Mutating a nanobody against a Thermofilum DUF424 family protein

The target, a DUF424 family protein from Thermofilum: MPASNFLVTEGEVSLILRVHREQGYTIVAICDKELLGRTIVQGDLQLHISEEFFAGDEVDAHDVREIAERISTADSVVAFGEKACKALQRIYPSVSEAVVTVGGVPHVQVFRTLIE

The starting binder, a nanobody of 121 residues: EVQLVESGGGLVQPGGSLRLSCAASGRTFGIATMGWFRQAPGKGRELVASINVYIGSTYYPDSVEGRFTISRDNAKRMVYLQMNSLRAEDTAVYYCAAKRGFSLTDDFDYWGQGTQVTVSS

Modelled complex:
């Protein structure tokens, strides 16, 4: 469903997007807003969606143009959560083949060289 | 561009402990996964521990689970392998490895020179 005033809350369609840039290398980290700060557990595996790495700007998961623009200079994009992964898949459909799920949470990493 | 230097290897009796250290230097920004491999004489390299330095996830194969612990100090750009309850079959050269990918078990891109661990009575 497209976003409407009655179908979504800010948290339900919101992603958190953070740009890290150092030494000429750019990482864009994206997660579903509701995952920020949480620890995801599956057996002995733990994934911490840390604020240190993920905290950043709130963006609408359906704003494909803005997300594409924000990741356009990235050397690597990391996405955690169903909405974040789907948003990347709309930009790079081949991402669907690289998604891995831990504790019911999908995640994926895309490198610029793989996008070419 | 990325250099890894291991330390802490040595000779230890069965049941003993060692702590290996790996220092990363150079263009380390974007390194997401670090790990420890070992290679015994005449055998292939075996991943024995890995950690994602951004999200903290870890992997251990069954052969070392419960005995080995990987940890990190991001401020110092260090990764450690605590090895407890050592056995003769843990004797190997231990290598630090690193990559920019988040996967804990896929191929690694950068390698250290190795440090010898010998478990002998």

Numbering is sequential along each chain rather than by an antibody scheme. None of these binders was made or tested; the structures and binding effects are all predictions.

The site centred on a hydrophobic patch of the target, with F53 and F54 in a helix and I27, L47, V78 and F80 on strands. Around it lay target E22 to Y25, the stretch from D44 to H48, and Q109 and F111. The nanobody set CDR1 against the region around target Q23, CDR2 across target L47 and the helix, and CDR3 over target F80, Q109 and F111. Each mutant was built on the running best, initially the starting binder.

T58Y changed a CDR2 threonine that only grazed target L45. Applied to this binder, it was predicted to be about neutral for binding and was not kept. The tyrosine brushed target D44, L45 and Q46, apparently too lightly for its extra surface to count.

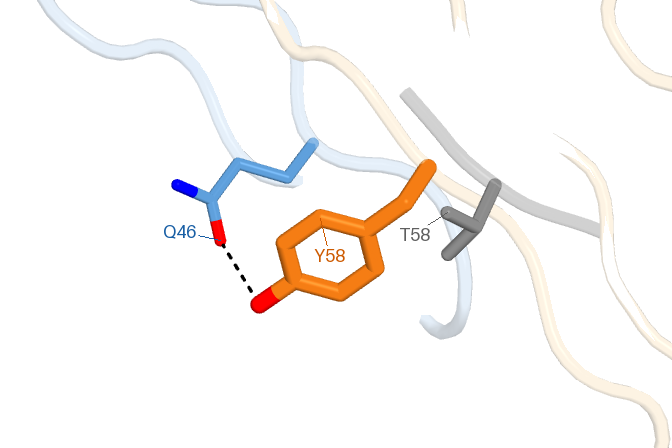
T58Y beside target Q46, with the old side chain gray, the new one orange and the target residue blue. Only one of the repeated predictions is pictured each time, with dashes for its possible hydrogen bonds; the text counts only contacts that most of the models share.

F102L altered a CDR3 ring that lay against target F53, V78, F80 and Q109, with a backbone hydrogen bond to Q109. Per the model, it greatly impaired recognition of the target. No reliable pose emerged, but leucine probably offered too little flat surface to cover this patch.

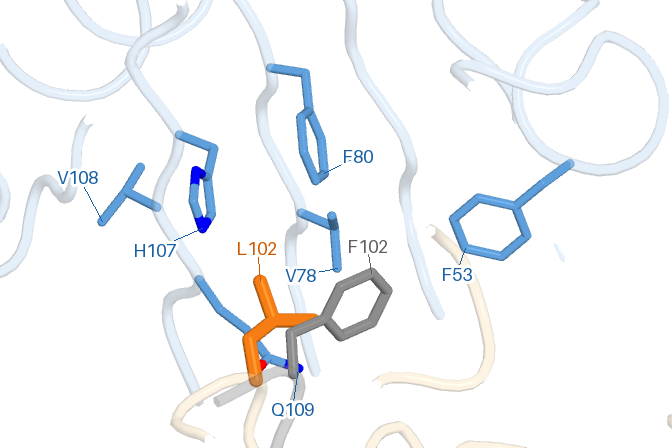
F102L among target F53, V78, F80 and Q109.

S57I was then paired with F102L, adding a change at a CDR2 serine in light contact with target Q46 and L47. Predicted binding suffered badly, and the binder could not be placed with confidence. F102L alone had done as much, so this said little about isoleucine except that it provided no rescue.

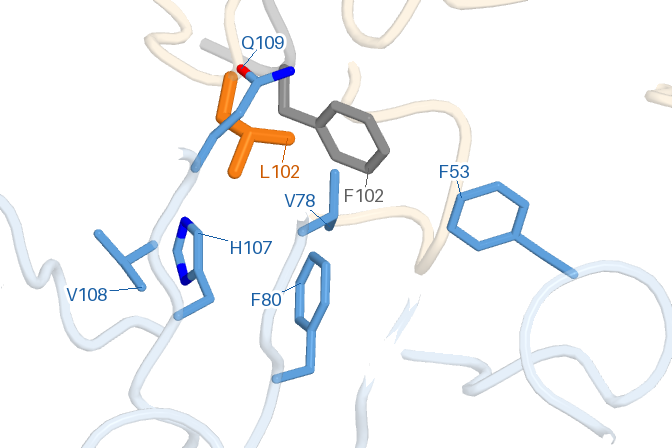
F102L in the double mutant, with target F53, V78, F80 and Q109.

S57V changed only that serine, at the fringe of target Q46 and L47. In the prediction it underperformed the running best. The valine rested on target L47 and made a main-chain hydrogen bond with Q46, so the contacts did not explain the loss.

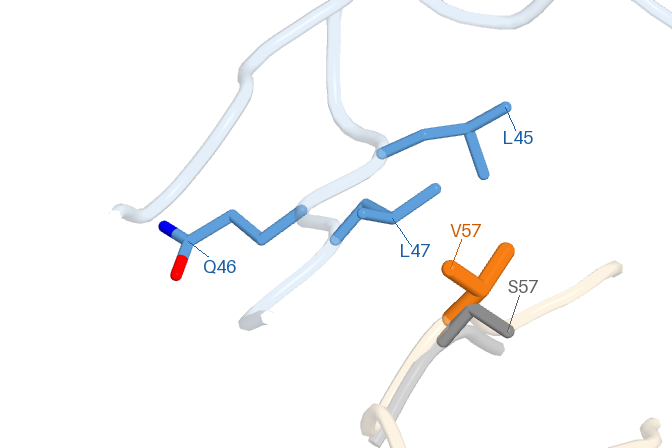
S57V beside target L45, Q46 and L47.

G30W replaced a CDR1 glycine that skimmed target Y25 and I27. The mutation was computed to reduce affinity. The tryptophan settled on target Y25, while binder R100 lost both its own contact with that ring and its backbone hydrogen bond to target Q109. The added bulk seemed to compete with CDR3 for the same surface.

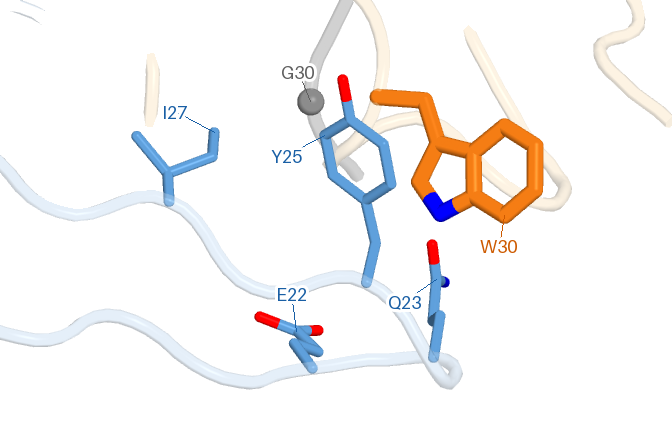
G30W with target E22, Q23, Y25 and I27.

Y54L and R100N came together. In CDR2, Y54 had touched target I27 and F53; in CDR3, R100 had lain against target Y25 and F111, its backbone bonded to Q109. In modelled binding, this mutant was severely impaired. The shorter side chains kept target F53, F111 and the Q109 bond but gave up I27 and Y25. Binder I55 traded target L47 and its main-chain bond with H48 for F53, binder S57 gained a bond to the target Q46 backbone, and binder D62 approached the like-charged target D44. Lost reach was a plausible cause, though neither mutation could be singled out.

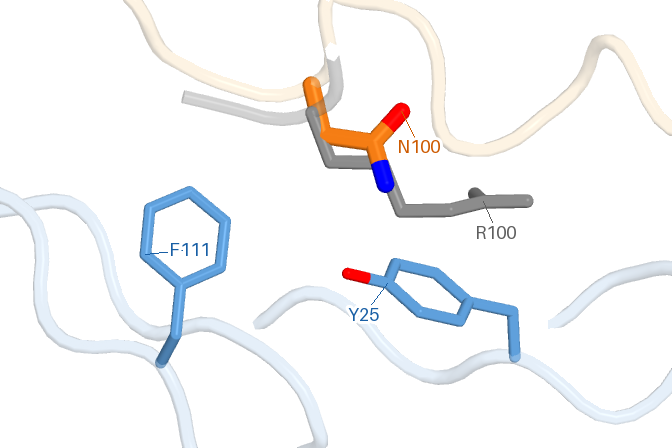
R100N with target Y25 and F111.

F29Q was combined with T58Y. In CDR1, F29 had spread over target H20 to Q23, Y25 and I27, with a backbone bond to Q23, while binder T58 just reached target L45. The pair was predicted to benefit binding and became the running best. Binder Q29 lay along target E22, Q23 and Y25 and hydrogen-bonded to Q23. Binder Y58 now leaned on target Q46 and hydrogen-bonded to it, including main chain to main chain.

Elsewhere, binder Y54 gained a bond to target E22 and binder S57 one to the target H48 backbone. Binder I55 left target L47 and H48 for F53, and binder R27 lost its bond to target Q23. Glutamine may have suited this polar rim better than phenylalanine. As T58Y alone had been neutral, the gain presumably came from F29Q or from the two cooperating.

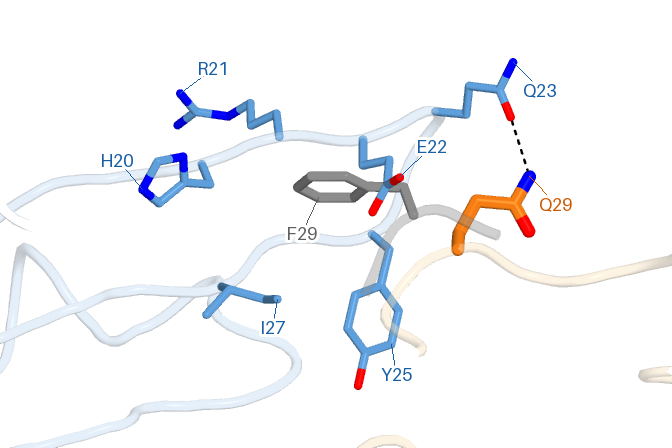
F29Q with target H20 to Q23, Y25 and I27.

F102M, on this new background, replaced a ring touching target F53 and V78, with its backbone bonded to Q109. Per the model, recognition was greatly impaired, and no trustworthy pose was found. Methionine is hydrophobic but flexible, and together with leucine it suggested that the position needed an aromatic ring.

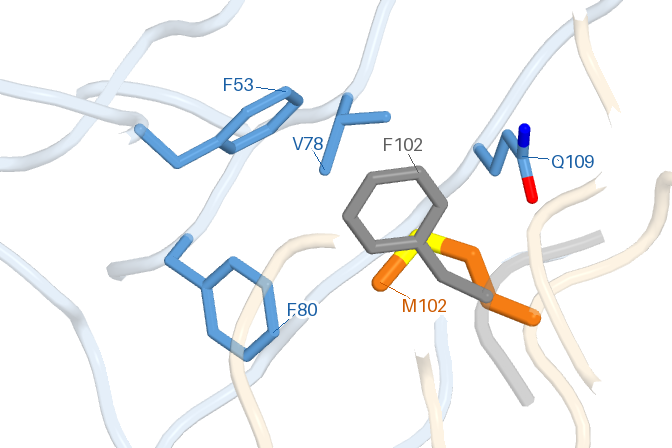
F102M among target F53, V78, F80 and Q109.

Q29L and Y58S changed the glutamine bonded to target Q23 and the tyrosine bonded to target Q46. Computed binding suffered heavily, leaving no dependable complex to inspect. Leucine cannot hydrogen-bond through its side chain and serine has little packing surface; either might have been responsible.

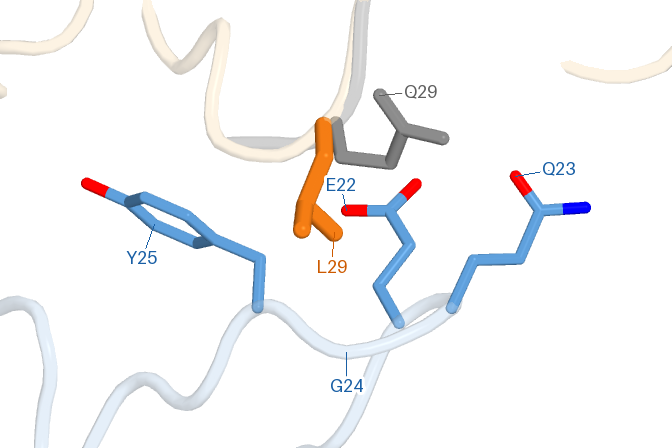
Q29L laid onto the earlier design's pose, with target E22 to Y25.

S57L and Y58I altered neighbours in CDR2, where the serine touched target L47 and bonded to the H48 backbone, and the tyrosine held target Q46. The mutant was predicted to fall far short of the running best, and its placement was uncertain. Two aliphatic side chains were probably a poor match for a strand engaged through hydrogen bonds, although their effects could not be separated.

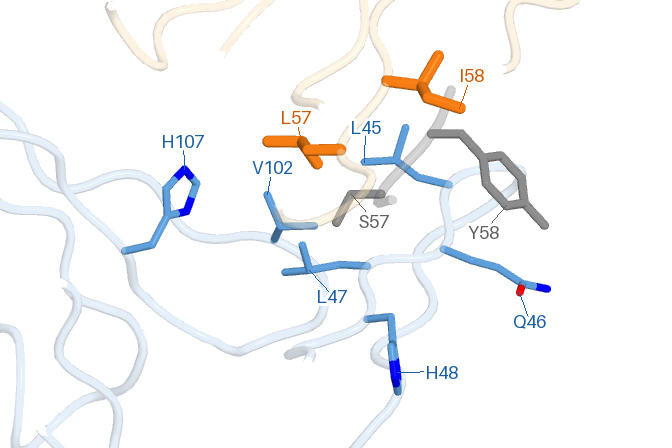
S57L and Y58I with target L45 to H48.

G30R came with R100N. Binder G30 had a backbone bond to target E22, and binder R100 still spanned target Y25 and F111 while bonding to Q109. The pair was computed to reduce affinity sharply, with no convincing pose. Crowding at position 30 and lost reach at position 100 would both fit the earlier mutants.

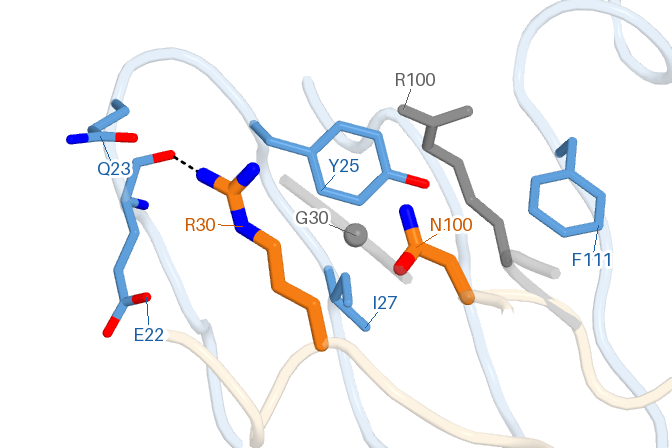
G30R and R100N with target E22, Q23, Y25, I27 and F111.

S57A and F102W changed the serine at target L47 and H48 and the ring on target F53 and V78. Modelled binding was impaired. The alanine kept target L47 but lacked the H48 bond, while the tryptophan covered target F53, F54, V78, F80 and Q109. Binder I55 regained target L47, and binder Y59 lost target L45. With contacts both gained and lost, this mutant alone could not show which mutation cost more.

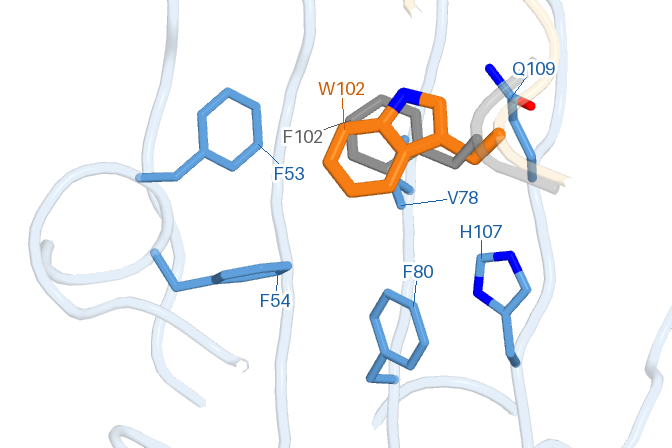
F102W in the double mutant, with target F53, F54, V78, F80 and Q109.

F102W was next made alone, replacing the same ring on target F53 and V78. It was predicted to benefit binding and was carried forward with Q29 and Y58. The indole extended to target F54, F80 and Q109 and preserved the backbone bond to Q109, probably filling the hydrophobic patch more completely. The comparison also traced the previous loss to S57A, suggesting that the serine's bond to the target H48 backbone mattered.

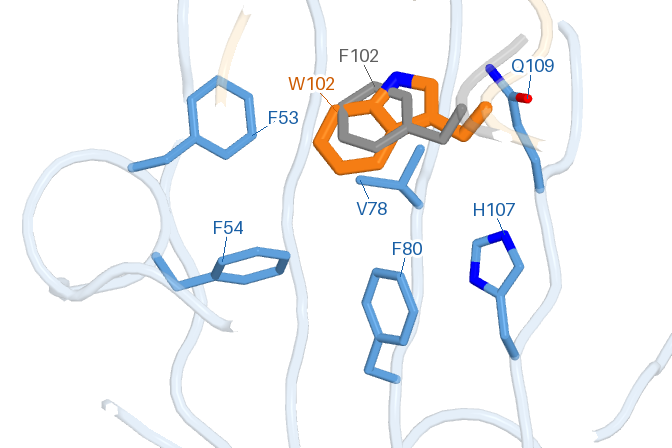
F102W with target F53, F54, V78, F80, H107 and Q109.

Y59N replaced a CDR2 tyrosine resting on target D44 and L45. Per the model, recognition was badly impaired, and the binding mode was unresolved. A small amide presumably could not replace the ring's cover over target L45.

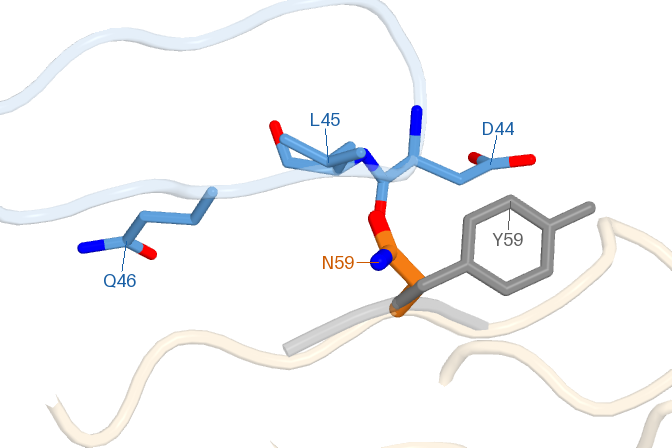
Y59N laid onto the earlier design's pose, with target D44, L45 and Q46.

G101R changed the CDR3 glycine between R100 and W102, which scarcely met target Q109 and F111. Predicted binding suffered greatly. The arginine reached target F111, but the pose shifted and binder Y60 lost its main-chain bond with target D44. The loop may have needed glycine's small size or backbone freedom to seat its neighbours.

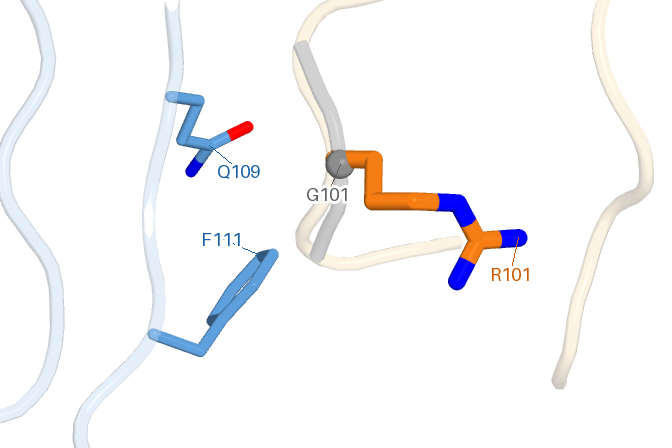
G101R with target Q109 and F111.

R100V replaced the arginine that lay on target Y25 and F111 and bonded through its backbone to Q109. In the prediction it underperformed the running best by a wide margin and gave no reliable pose. Arginine's long chain and flat guanidinium group pack well against aromatic rings, which a short, branched valine probably could not span.

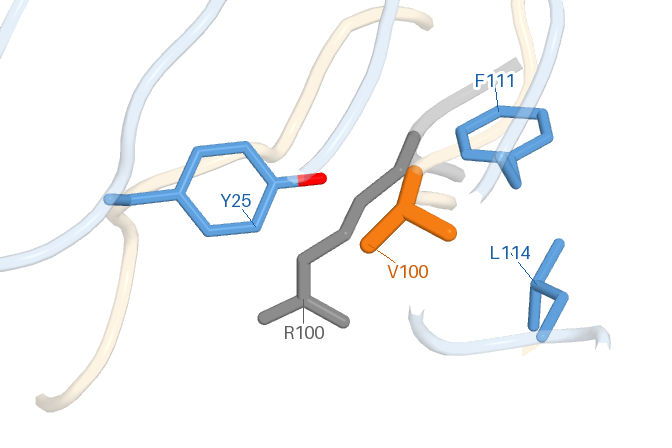
R100V with target Y25, F111 and L114.

I55T altered a CDR2 isoleucine touching target S50, F53 and F54. The mutation was computed to enhance affinity and joined the running best. The threonine kept target S50 and F53 but released F54; binder L104 gained target L47, and binder Y60 lost its main-chain bond with target D44. The contacts did not clearly explain the gain, though a smaller, polar residue may have sat better near target S50 while binder W102 covered target F54. Losing the Y60 bond was evidently tolerable, so it was unlikely to explain G101R by itself.

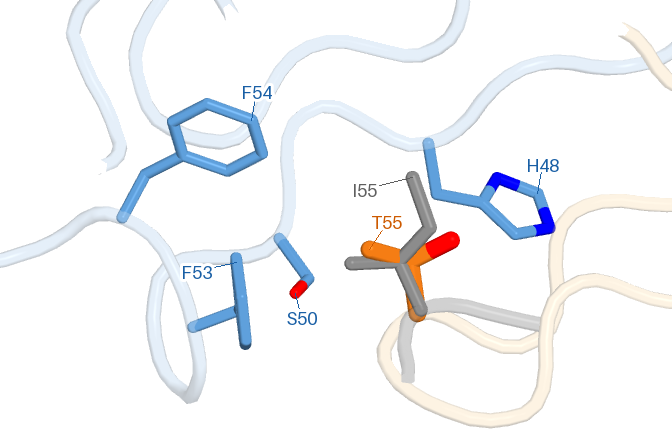
I55T with target H48, S50, F53 and F54.

Y54D and Y58F changed two CDR2 tyrosines, the first bonded to target E22 and lying on I27 and F53, the second engaged with target Q46. Modelled binding was severely impaired, with no credible pose. Aspartate would remove a ring and put negative charge near target E22, while phenylalanine would remove a hydroxyl near target Q46. Either could have contributed.

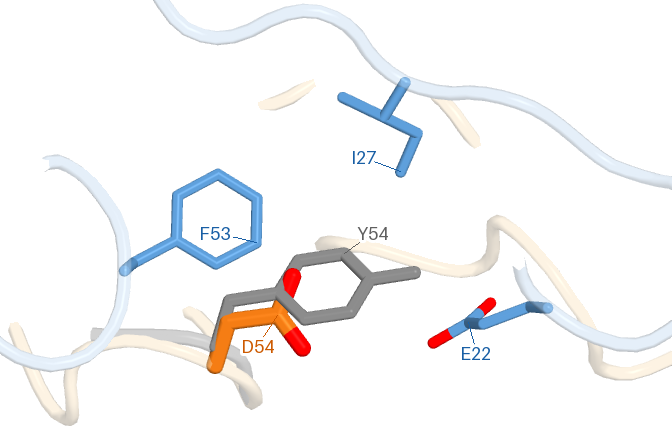
Y54D laid onto the earlier design's pose, with target E22, I27 and F53.

The best design overall carried F29Q, I55T, T58Y and F102W. It was predicted to bind far better than the starting nanobody, and its interface was modelled with confidence.

Its sequence: EVQLVESGGGLVQPGGSLRLSCAASGRTQGIATMGWFRQAPGKGRELVASINVYTGSYYYPDSVEGRFTISRDNAKRMVYLQMNSLRAEDTAVYYCAAKRGWSLTDDFDYWGQGTQVTVSS

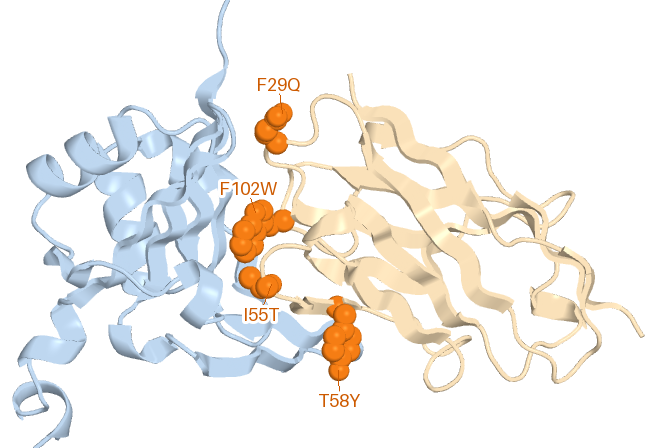
The final complex, with the target pale blue, the binder pale orange and the side chains that differ from the start as orange spheres.

For this target, the predictions favored a large aromatic residue at binder position 102, over target F53, F54, V78 and F80. Tryptophan did better than phenylalanine, and leucine and methionine did far worse. Beside it they favored glycine at 101 and the long arginine at 100, reaching target Y25 and F111. In CDR2 they favored threonine over isoleucine at 55, serine at 57 to bond with the target H48 backbone, and tyrosine at 59 over target L45. Binder Q29 and Y58, bonding to target Q23 and Q46, were favored as a pair, and the case for keeping binder Y54 near target E22 rested on double mutants.

The predictions argued against bulk at binder glycines 30 and 101, aliphatic residues at 57, and shorter side chains at 59, 100 and 102. Binder D62 and E65 remained close to the like-charged target D44, but neither was mutated, so their effect was unknown. Overall, the favored binder filled the hydrophobic centre with a broad ring and met the rim with hydrogen bonds.